# Fitting a helical minibinder to SarZ

This site on SarZ, an HTH-type transcriptional regulator from Latilactobacillus, posed a problem of mixed chemistry. Aromatic and aliphatic side chains were spread over several helices and loops, with acidic and basic residues among them. A binder had to cover the oily surfaces while leaving the charges with water or a partner.

Target sequence: MVDRMMSFFEELQRLDNAWRALNQLTKEYEISFEQFMLLKRISLEKRITPTALSDELKISRPAVSRKINQLYRNEYLNKIRSFENEDQRIVELEISNKGNRIMAELDKRFDEKIPDIDFPTQKITETVSLLRKISRD

Starting binder, 68 residues: SAVDRFLRALASFATDGDPEGAVEFIRETRAALRRLASSRRFSRAERRALRRGARILRELAPFVPLRQ

A model of the two together, with the target as the first chain:
Amino acid sequence: MVDRMMSFFEELQRLDNAWRALNQLTKEYEISFEQFMLLKRISLEKRITPTALSDELKISRPAVSRKINQLYRNEYLNKIRSFENEDQRIVELEISNKGNRIMAELDKRFDEKIPDIDFPTQKITETVSLLRKISRD
Amino acid sequence: SAVDRFLRALASFATDGDPEGAVEFIRETRAALRRLASSRRFSRAERRALRRGARILRELAPFVPLRQ
């Protein structure tokens, strides 16, 4: 049990180290790693509204709007107005050319600078199950 | 890429890639980490690590792929 707890805390430390390293790299582009992940999601959807993002990600509409505004100020997103029902307030998001370029650049830099995170699924599952039993005490 | 491996590692927790299972695993793991961080059984450094892990999982959970 002691060896498993030590291994688990080592994995938590690896996760935290990776998280900090990812955010240090994205900070150079004036975004957080979370905002980078949001940008990747918008790219995968091609075009999506902020409301649909909020629903799909289970993130509040105000929180989504704040993250989108930062991405838009950095010119990583385009806003596209839709007039299909004469409602000029419908705005769709798509990744810009600049956004595509920084995403590709960051992916390369992540591969070059961040240690490989390899979580053995079964080992982590067993450790979490033990921790759940302990936490109930 | 390193990011893709990172997200796959999160999605593979306890679920062998089942997206609904991965979301539930992350939710329950966060709860367990937060409960342990309130325990006097761990050092201050260990409690901080538990809280940071829980926060990371909270921020990543929306982006765990539901379909692959």

All complex structures and effects on binding were computed, and none was measured. Each variant was built on the best design so far, called the reference, and compared with it.

## The first helix and the loop at position 42

When tyrosine in place of Ser1 and isoleucine in place of Phe42 were introduced into the starting binder, predicted binding declined. The Phe42 ring had rested on target Met5 and Phe9, whereas isoleucine found no lasting partner. Tyrosine only grazed target Lys40 and Asp107. Lost ring packing was a plausible cause, though neither substitution was tested alone.

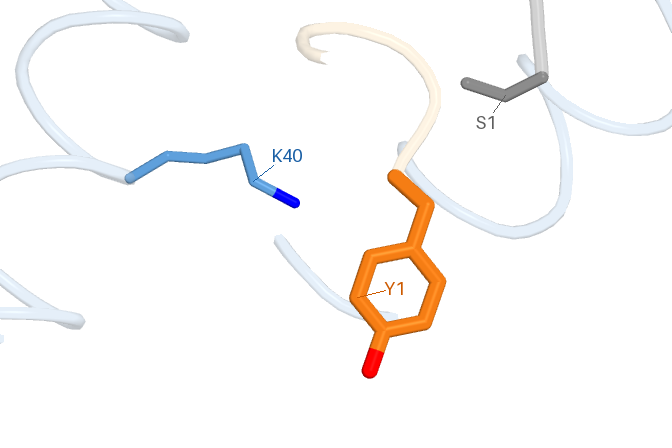
Tyrosine in place of Ser1 near target Lys40, with the old side chain gray (overlaid on the new pose), the new one orange and target residues blue. These views use one predicted model apiece and draw its polar contacts as dashes; only those that persist from model to model count as bonds in the text.

What glutamate in place of Arg5 produced was essentially unaltered predicted binding. Arginine had formed a salt bridge with target Asp116, and glutamate made no steady contact. The bridge therefore seemed dispensable, as ion pairs exposed to water often are.

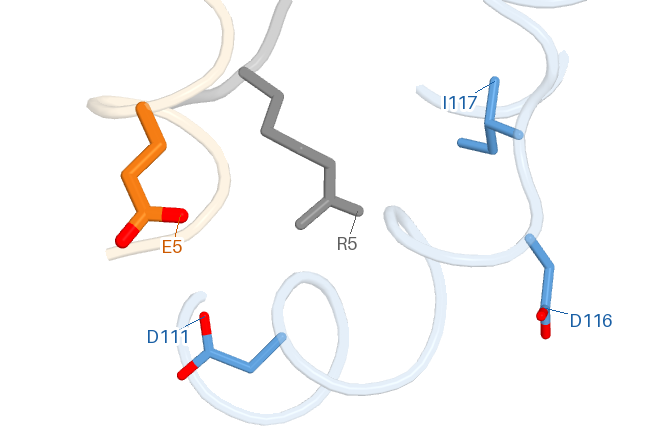
Glutamate in place of Arg5, with target Asp111, Asp116 and Ile117.

Our model estimated that alanine in place of Asp4, with serine in place of Ala9, left binding about the same. Asp4 had only brushed target Lys40, so there was little to lose. Serine gave up alanine's packing against target Phe119, at no evident net cost.

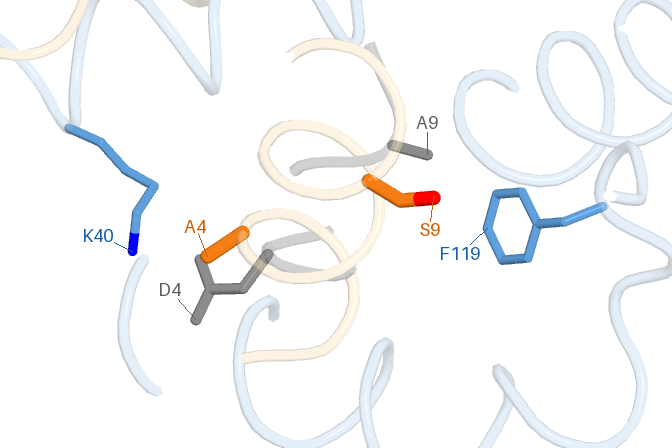
Alanine in place of Asp4 and serine in place of Ala9, with target Lys40 and Phe119.

## The third helix along target Asp16 and Trp19

When proline was put in place of Arg52, predicted binding held steady. A salt bridge to target Asp16 gave way to simple packing on that residue, and a positive charge near target Arg20 disappeared. Lost attraction and relieved repulsion may have offset each other, and proline's tendency to strain helices brought no visible penalty.

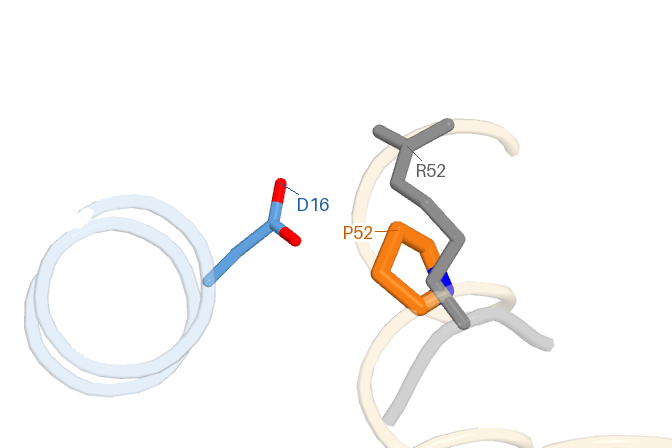
Proline in place of Arg52, beside target Asp16.

Valine in place of Leu60 produced tighter predicted binding, and this variant replaced the starting design as the reference. Both side chains lay against target Trp19. Elsewhere, binder Leu50 reached target Leu12, and binder Arg27 met target Lys58 despite their like charges. The shorter side chain may have let the helices settle differently, but its own contacts did not explain the gain.

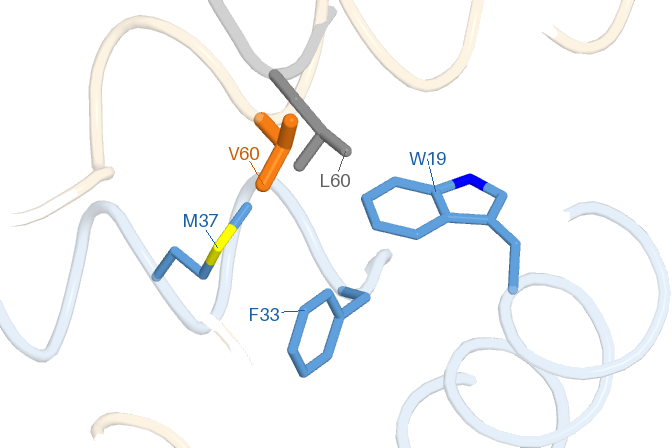
Valine in place of Leu60, with target Trp19, Phe33 and Met37.

Our model estimated that phenylalanine in place of Arg52 diminished binding. The ring touched target Leu15, Asp16 and Trp19, but the salt bridge was gone, as was the contact between binder Leu50 and target Leu12. Since proline had shed the same bridge harmlessly, a bulky ring beside a carboxylate seemed the likelier problem.

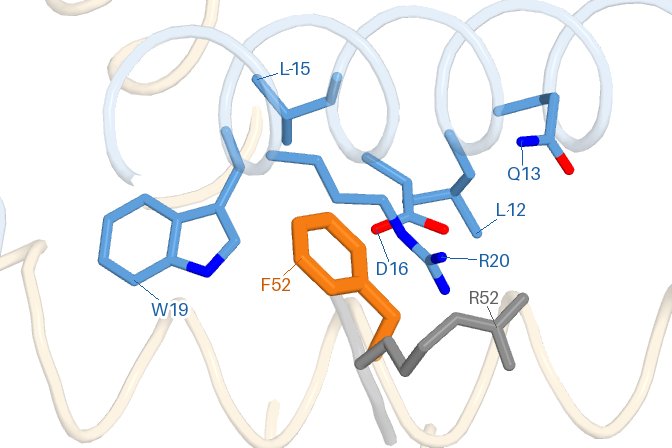
Phenylalanine in place of Arg52, with target residues including Leu15, Asp16, Trp19 and Arg20.

## The two ends of the first helix

When leucine in place of Phe13 and glutamine in place of the binder's Asp16 entered the reference, modelled binding declined. Leucine kept the contact with target Ile124 and added Thr125, which glutamine also skimmed. Farther back, binder Phe6 lost target Leu22 and binder Leu7 lost target Met37. Those losses may have mattered, but could not be assigned to either substitution.

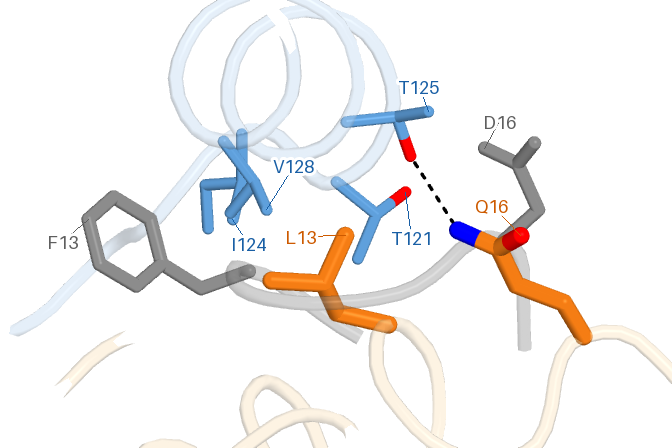
Leucine in place of Phe13 and glutamine in place of binder Asp16, with target Thr121, Ile124, Thr125 and Val128.

What alanine in place of Val3 and arginine in place of Phe6 produced was far weaker predicted binding. Valine had nestled among target Phe33, Phe36 and Phe110, while alanine made only glancing contacts. Arginine kept target Phe119 and reached Ile114, but lacked the ring's contacts with Leu22 and Phe33. Together, the changes probably underfilled an oily region and put a charge into it.

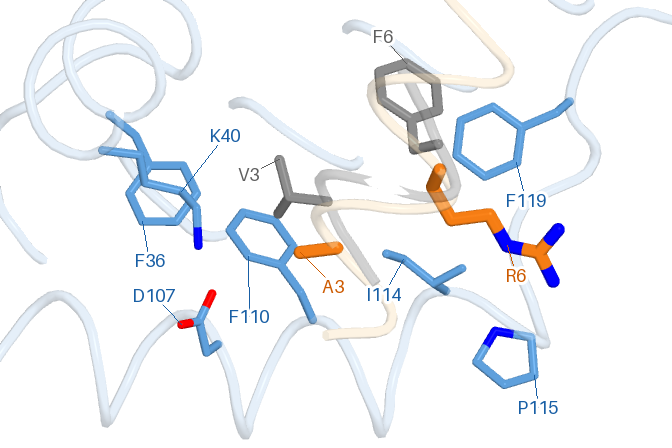
Alanine in place of Val3 and arginine in place of Phe6, with target residues including Phe36, Phe110, Ile114 and Phe119.

## The surface around target Phe9

Our model estimated that serine in place of Ala14, with lysine in place of Leu50, greatly diminished binding. The complex could not be modelled reliably, so the new contacts were unknown. Ala14 had had no steady partner, whereas Leu50 had sat against target Phe8, Phe9 and Leu12. Forcing a charge into that cluster was the likelier cause, though it was not isolated.

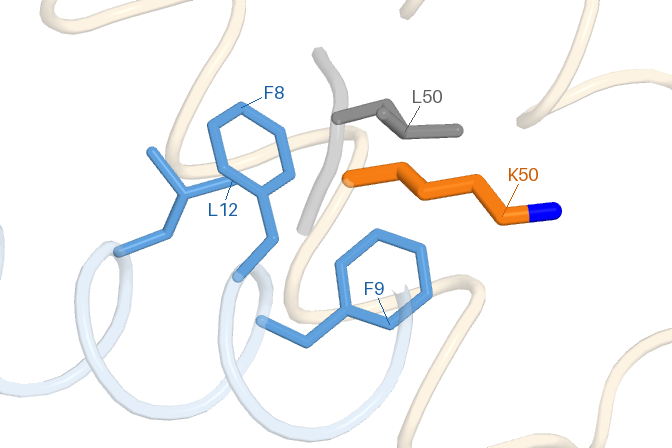
Lysine in place of Leu50, with target Phe8, Phe9 and Leu12.

With leucine in place of Ala49, predicted binding held steady. Alanine had touched only target Phe9, and leucine extended to Leu12, Gln13 and Asp16 as well. The added surface was partly polar, which may be why covering it with hydrocarbon brought no benefit.

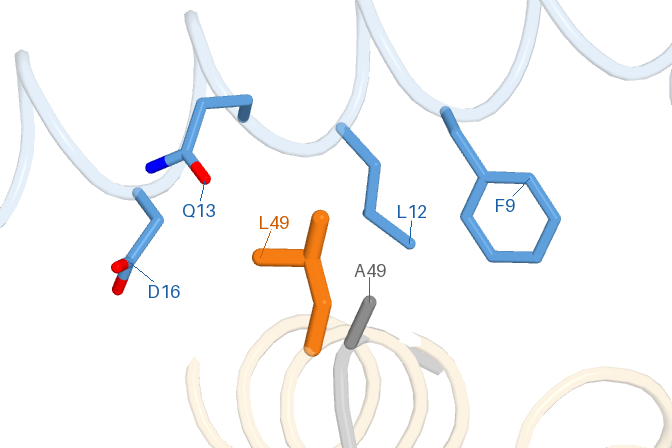
Leucine in place of Ala49, with target Phe9, Leu12, Gln13 and Asp16.

Glutamate in place of Phe25 and glutamine in place of Glu46 produced tighter computed binding, and both joined Val60 in the reference. Phe25 had no longer been in steady contact with the target, and glutamate just grazed target Thr125. Position 46 lay against target Phe9 before and after. Meanwhile, target Lys40 gained packing from binder Val3 and a salt bridge from binder Asp4. The benefit may thus have been indirect, and neither substitution could be credited alone.

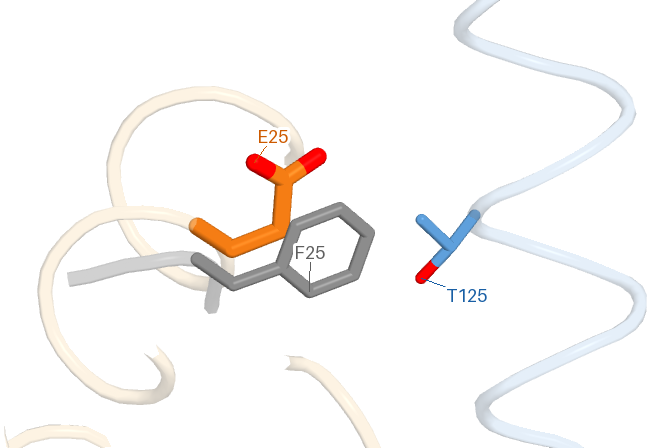
Glutamate in place of Phe25, near target Thr125.

## Contacts at binder positions 6, 46 and 13

Our model estimated that tyrosine in place of Phe6 did not appreciably change binding. Tyrosine kept target Phe33 and Ile117, traded Phe119 for Leu15, Ala18, Trp19 and Leu22, and hydrogen-bonded to the Leu15 backbone. However, the binder shifted and lost its new contacts with target Lys40, perhaps cancelling those gains.

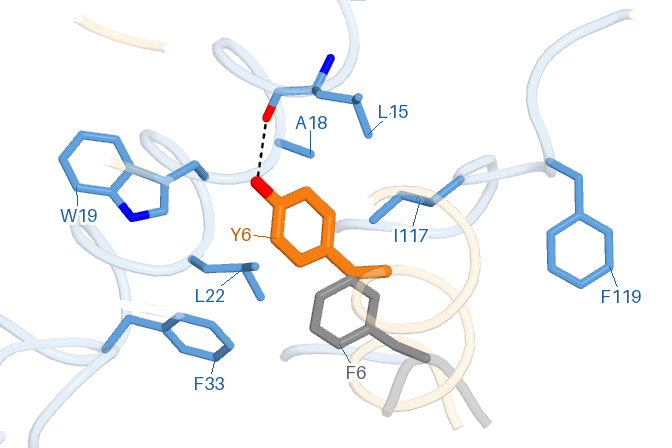
Tyrosine in place of Phe6, with target residues including Leu15, Trp19, Leu22 and Phe33.

When histidine was introduced in place of Gln46, predicted binding stayed about level. Histidine leaned on target Phe9 as glutamine and glutamate had, suggesting that several polar side chains could supply this contact.

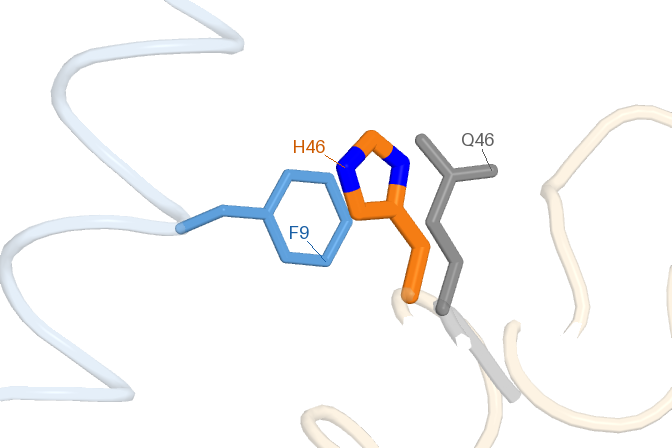
Histidine in place of Gln46, beside target Phe9.

What glutamate in place of Asp4 and leucine in place of Phe6 produced was weaker modelled binding. Glutamate did not maintain the salt bridge to target Lys40, despite carrying the same charge. Leucine retained target Phe33 and Phe119 but lost Ile117. Either the missing bridge or the smaller hydrophobic surface could have been responsible.

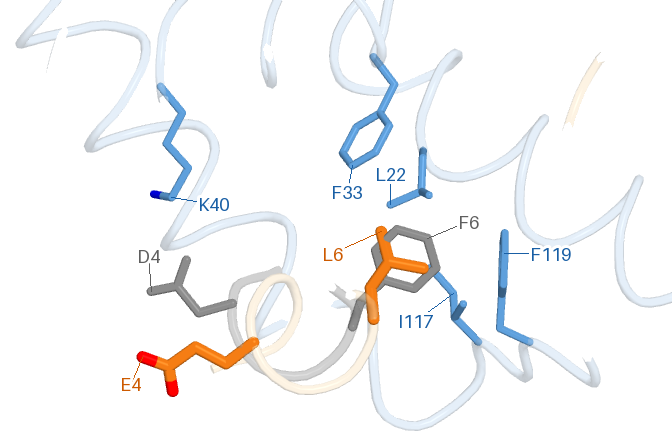
Glutamate in place of Asp4 and leucine in place of Phe6, with target Leu22, Phe33, Lys40, Ile117 and Phe119.

Our model estimated that methionine in place of Phe13 boosted binding, and it was carried into the reference. The ring had by then packed only against target Thr121. Methionine reached target Glu11, Leu12, Leu15, Pro120 and Ile124, and its backbone hydrogen-bonded to that of Ile124. A flexible, unbranched chain probably fitted between the target's helix and loop more easily than a rigid ring or the branched leucine tried earlier.

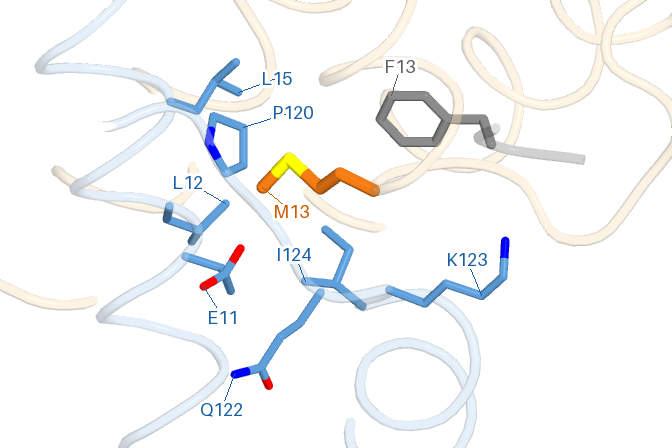
Methionine in place of Phe13, with target residues including Glu11, Leu12, Leu15, Pro120 and Ile124.

## The second helix and target Phe8

When phenylalanine was put in place of the binder's Leu33, predicted binding declined. The ring met target Phe8 as leucine had, but the pose moved. Binder Val3 lost target Phe36, and binder Arg5 and Phe6 lost target Phe119. Accommodating the extra bulk apparently disturbed packing some distance away.

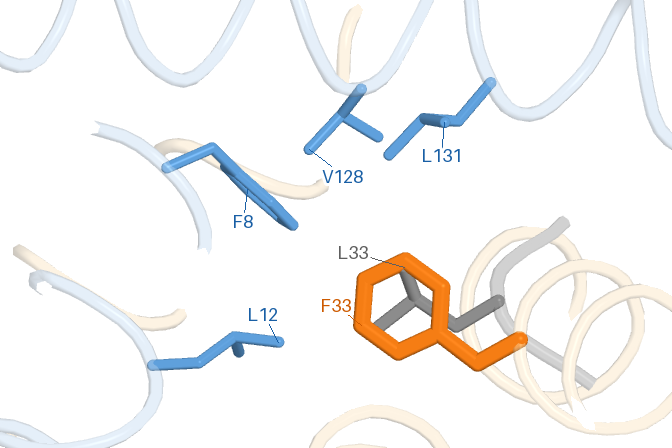
Phenylalanine in place of Leu33, with target Phe8, Leu12, Val128 and Leu131.

Arginine in place of Glu24 produced weaker predicted binding. Neither residue steadily touched the target, so direct contacts offered no explanation. The first helix did change partners, with binder Val3 exchanging target Met37 for Phe110 and binder Phe6 losing target Ala18.

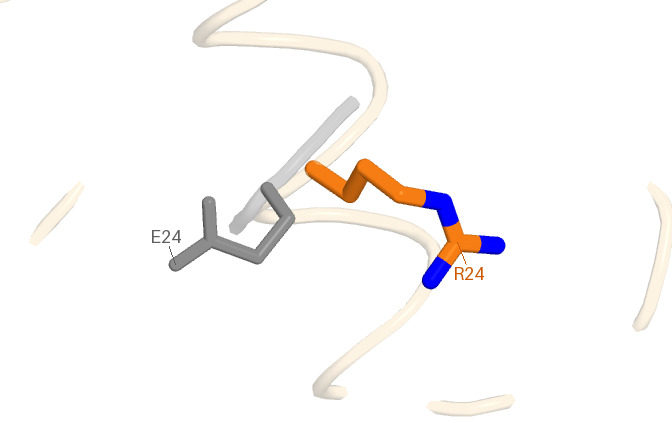
Arginine in place of Glu24, with no target residue close enough to be drawn.

Our model estimated that isoleucine in place of Ala2, with alanine in place of Leu33, sharply diminished binding. Isoleucine kept target Ile114 and made a backbone hydrogen bond to Asp111, but lost target Phe33 and Phe110. At binder position 33, alanine fell short of target Phe8 and merely brushed Leu131. Both positions gave up aromatic partners, so both may have contributed.

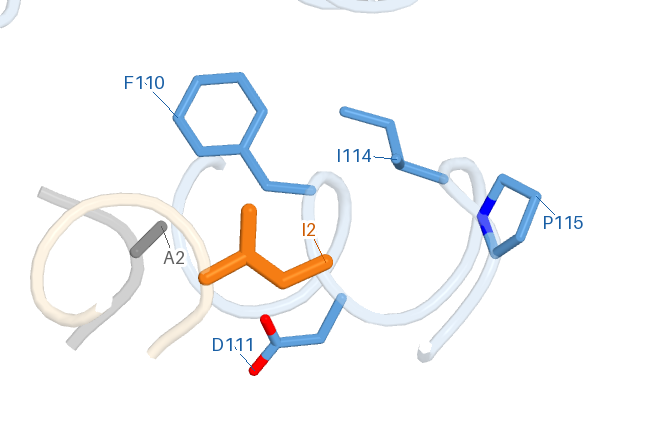
Isoleucine in place of Ala2, with target Phe110, Asp111, Ile114 and Pro115.

When asparagine was introduced in place of Leu33, predicted binding fell steeply. Leucine's packing against target Phe8 dwindled to faint contact with Phe8 and Leu131. Asparagine is fairly close to leucine in size, so the likely fault was a polar amide facing side chains that could not satisfy its hydrogen bonds.

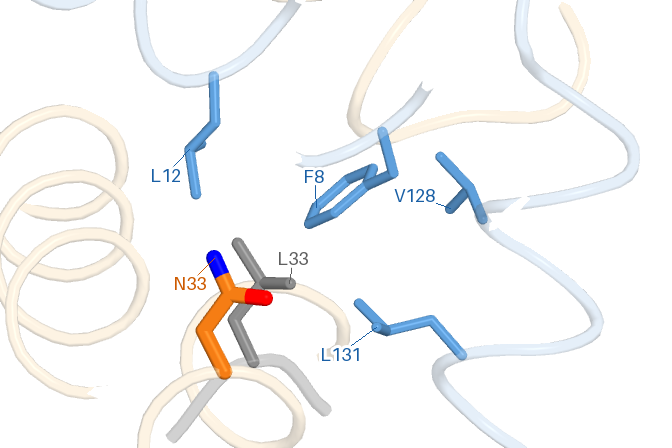
Asparagine in place of Leu33, with target Phe8, Leu12, Val128 and Leu131.

## The interface as a whole

The best design overall was: SAVDRFLRALASMATDGDPEGAVEEIRETRAALRRLASSRRFSRAQRRALRRGARILREVAPFVPLRQ

It carried methionine in place of Phe13, glutamate in place of Phe25, glutamine in place of Glu46 and valine in place of Leu60. It was predicted to bind far better than the starting design, and its interface was modelled with confidence.

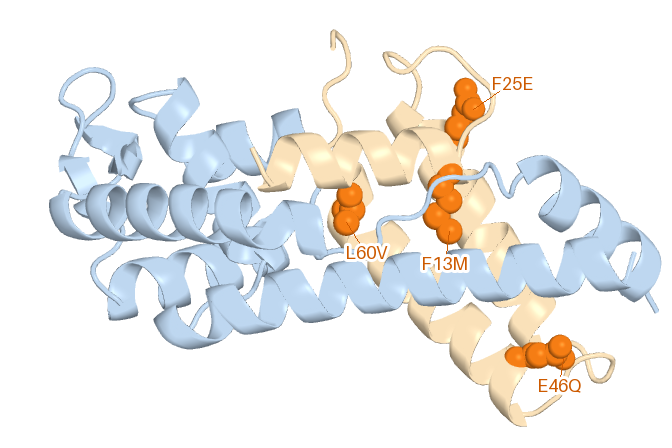
The final complex, with the target pale blue, the binder pale orange and the side chains that differ from the start as orange spheres.

The predictions favored nonpolar side chains sized to each patch of the target. Single substitutions gave the clearest evidence: flexible methionine at binder position 13 between target Leu12 and Ile124, compact valine at 60 against target Trp19, and leucine at 33 against target Phe8. Paired substitutions suggested, less firmly, keeping binder Phe42 and Leu50 on target Phe9, and binder Val3 on target Phe33 and Phe36. Binder position 6 suited an aromatic ring, with phenylalanine and tyrosine about equal.

Among the binder's polar residues, the predictions favored Glu25 and Gln46 as a pair, and glutamate over arginine at 24. The salt bridges from binder Arg5 and Arg52 appeared dispensable, and wider contact at position 49 earned nothing. The choices to avoid were phenylalanine at 33 or 52, a polar residue at 33 and, on the evidence of paired changes, alanine at 3 or 33 and a positive charge at 6 or 50.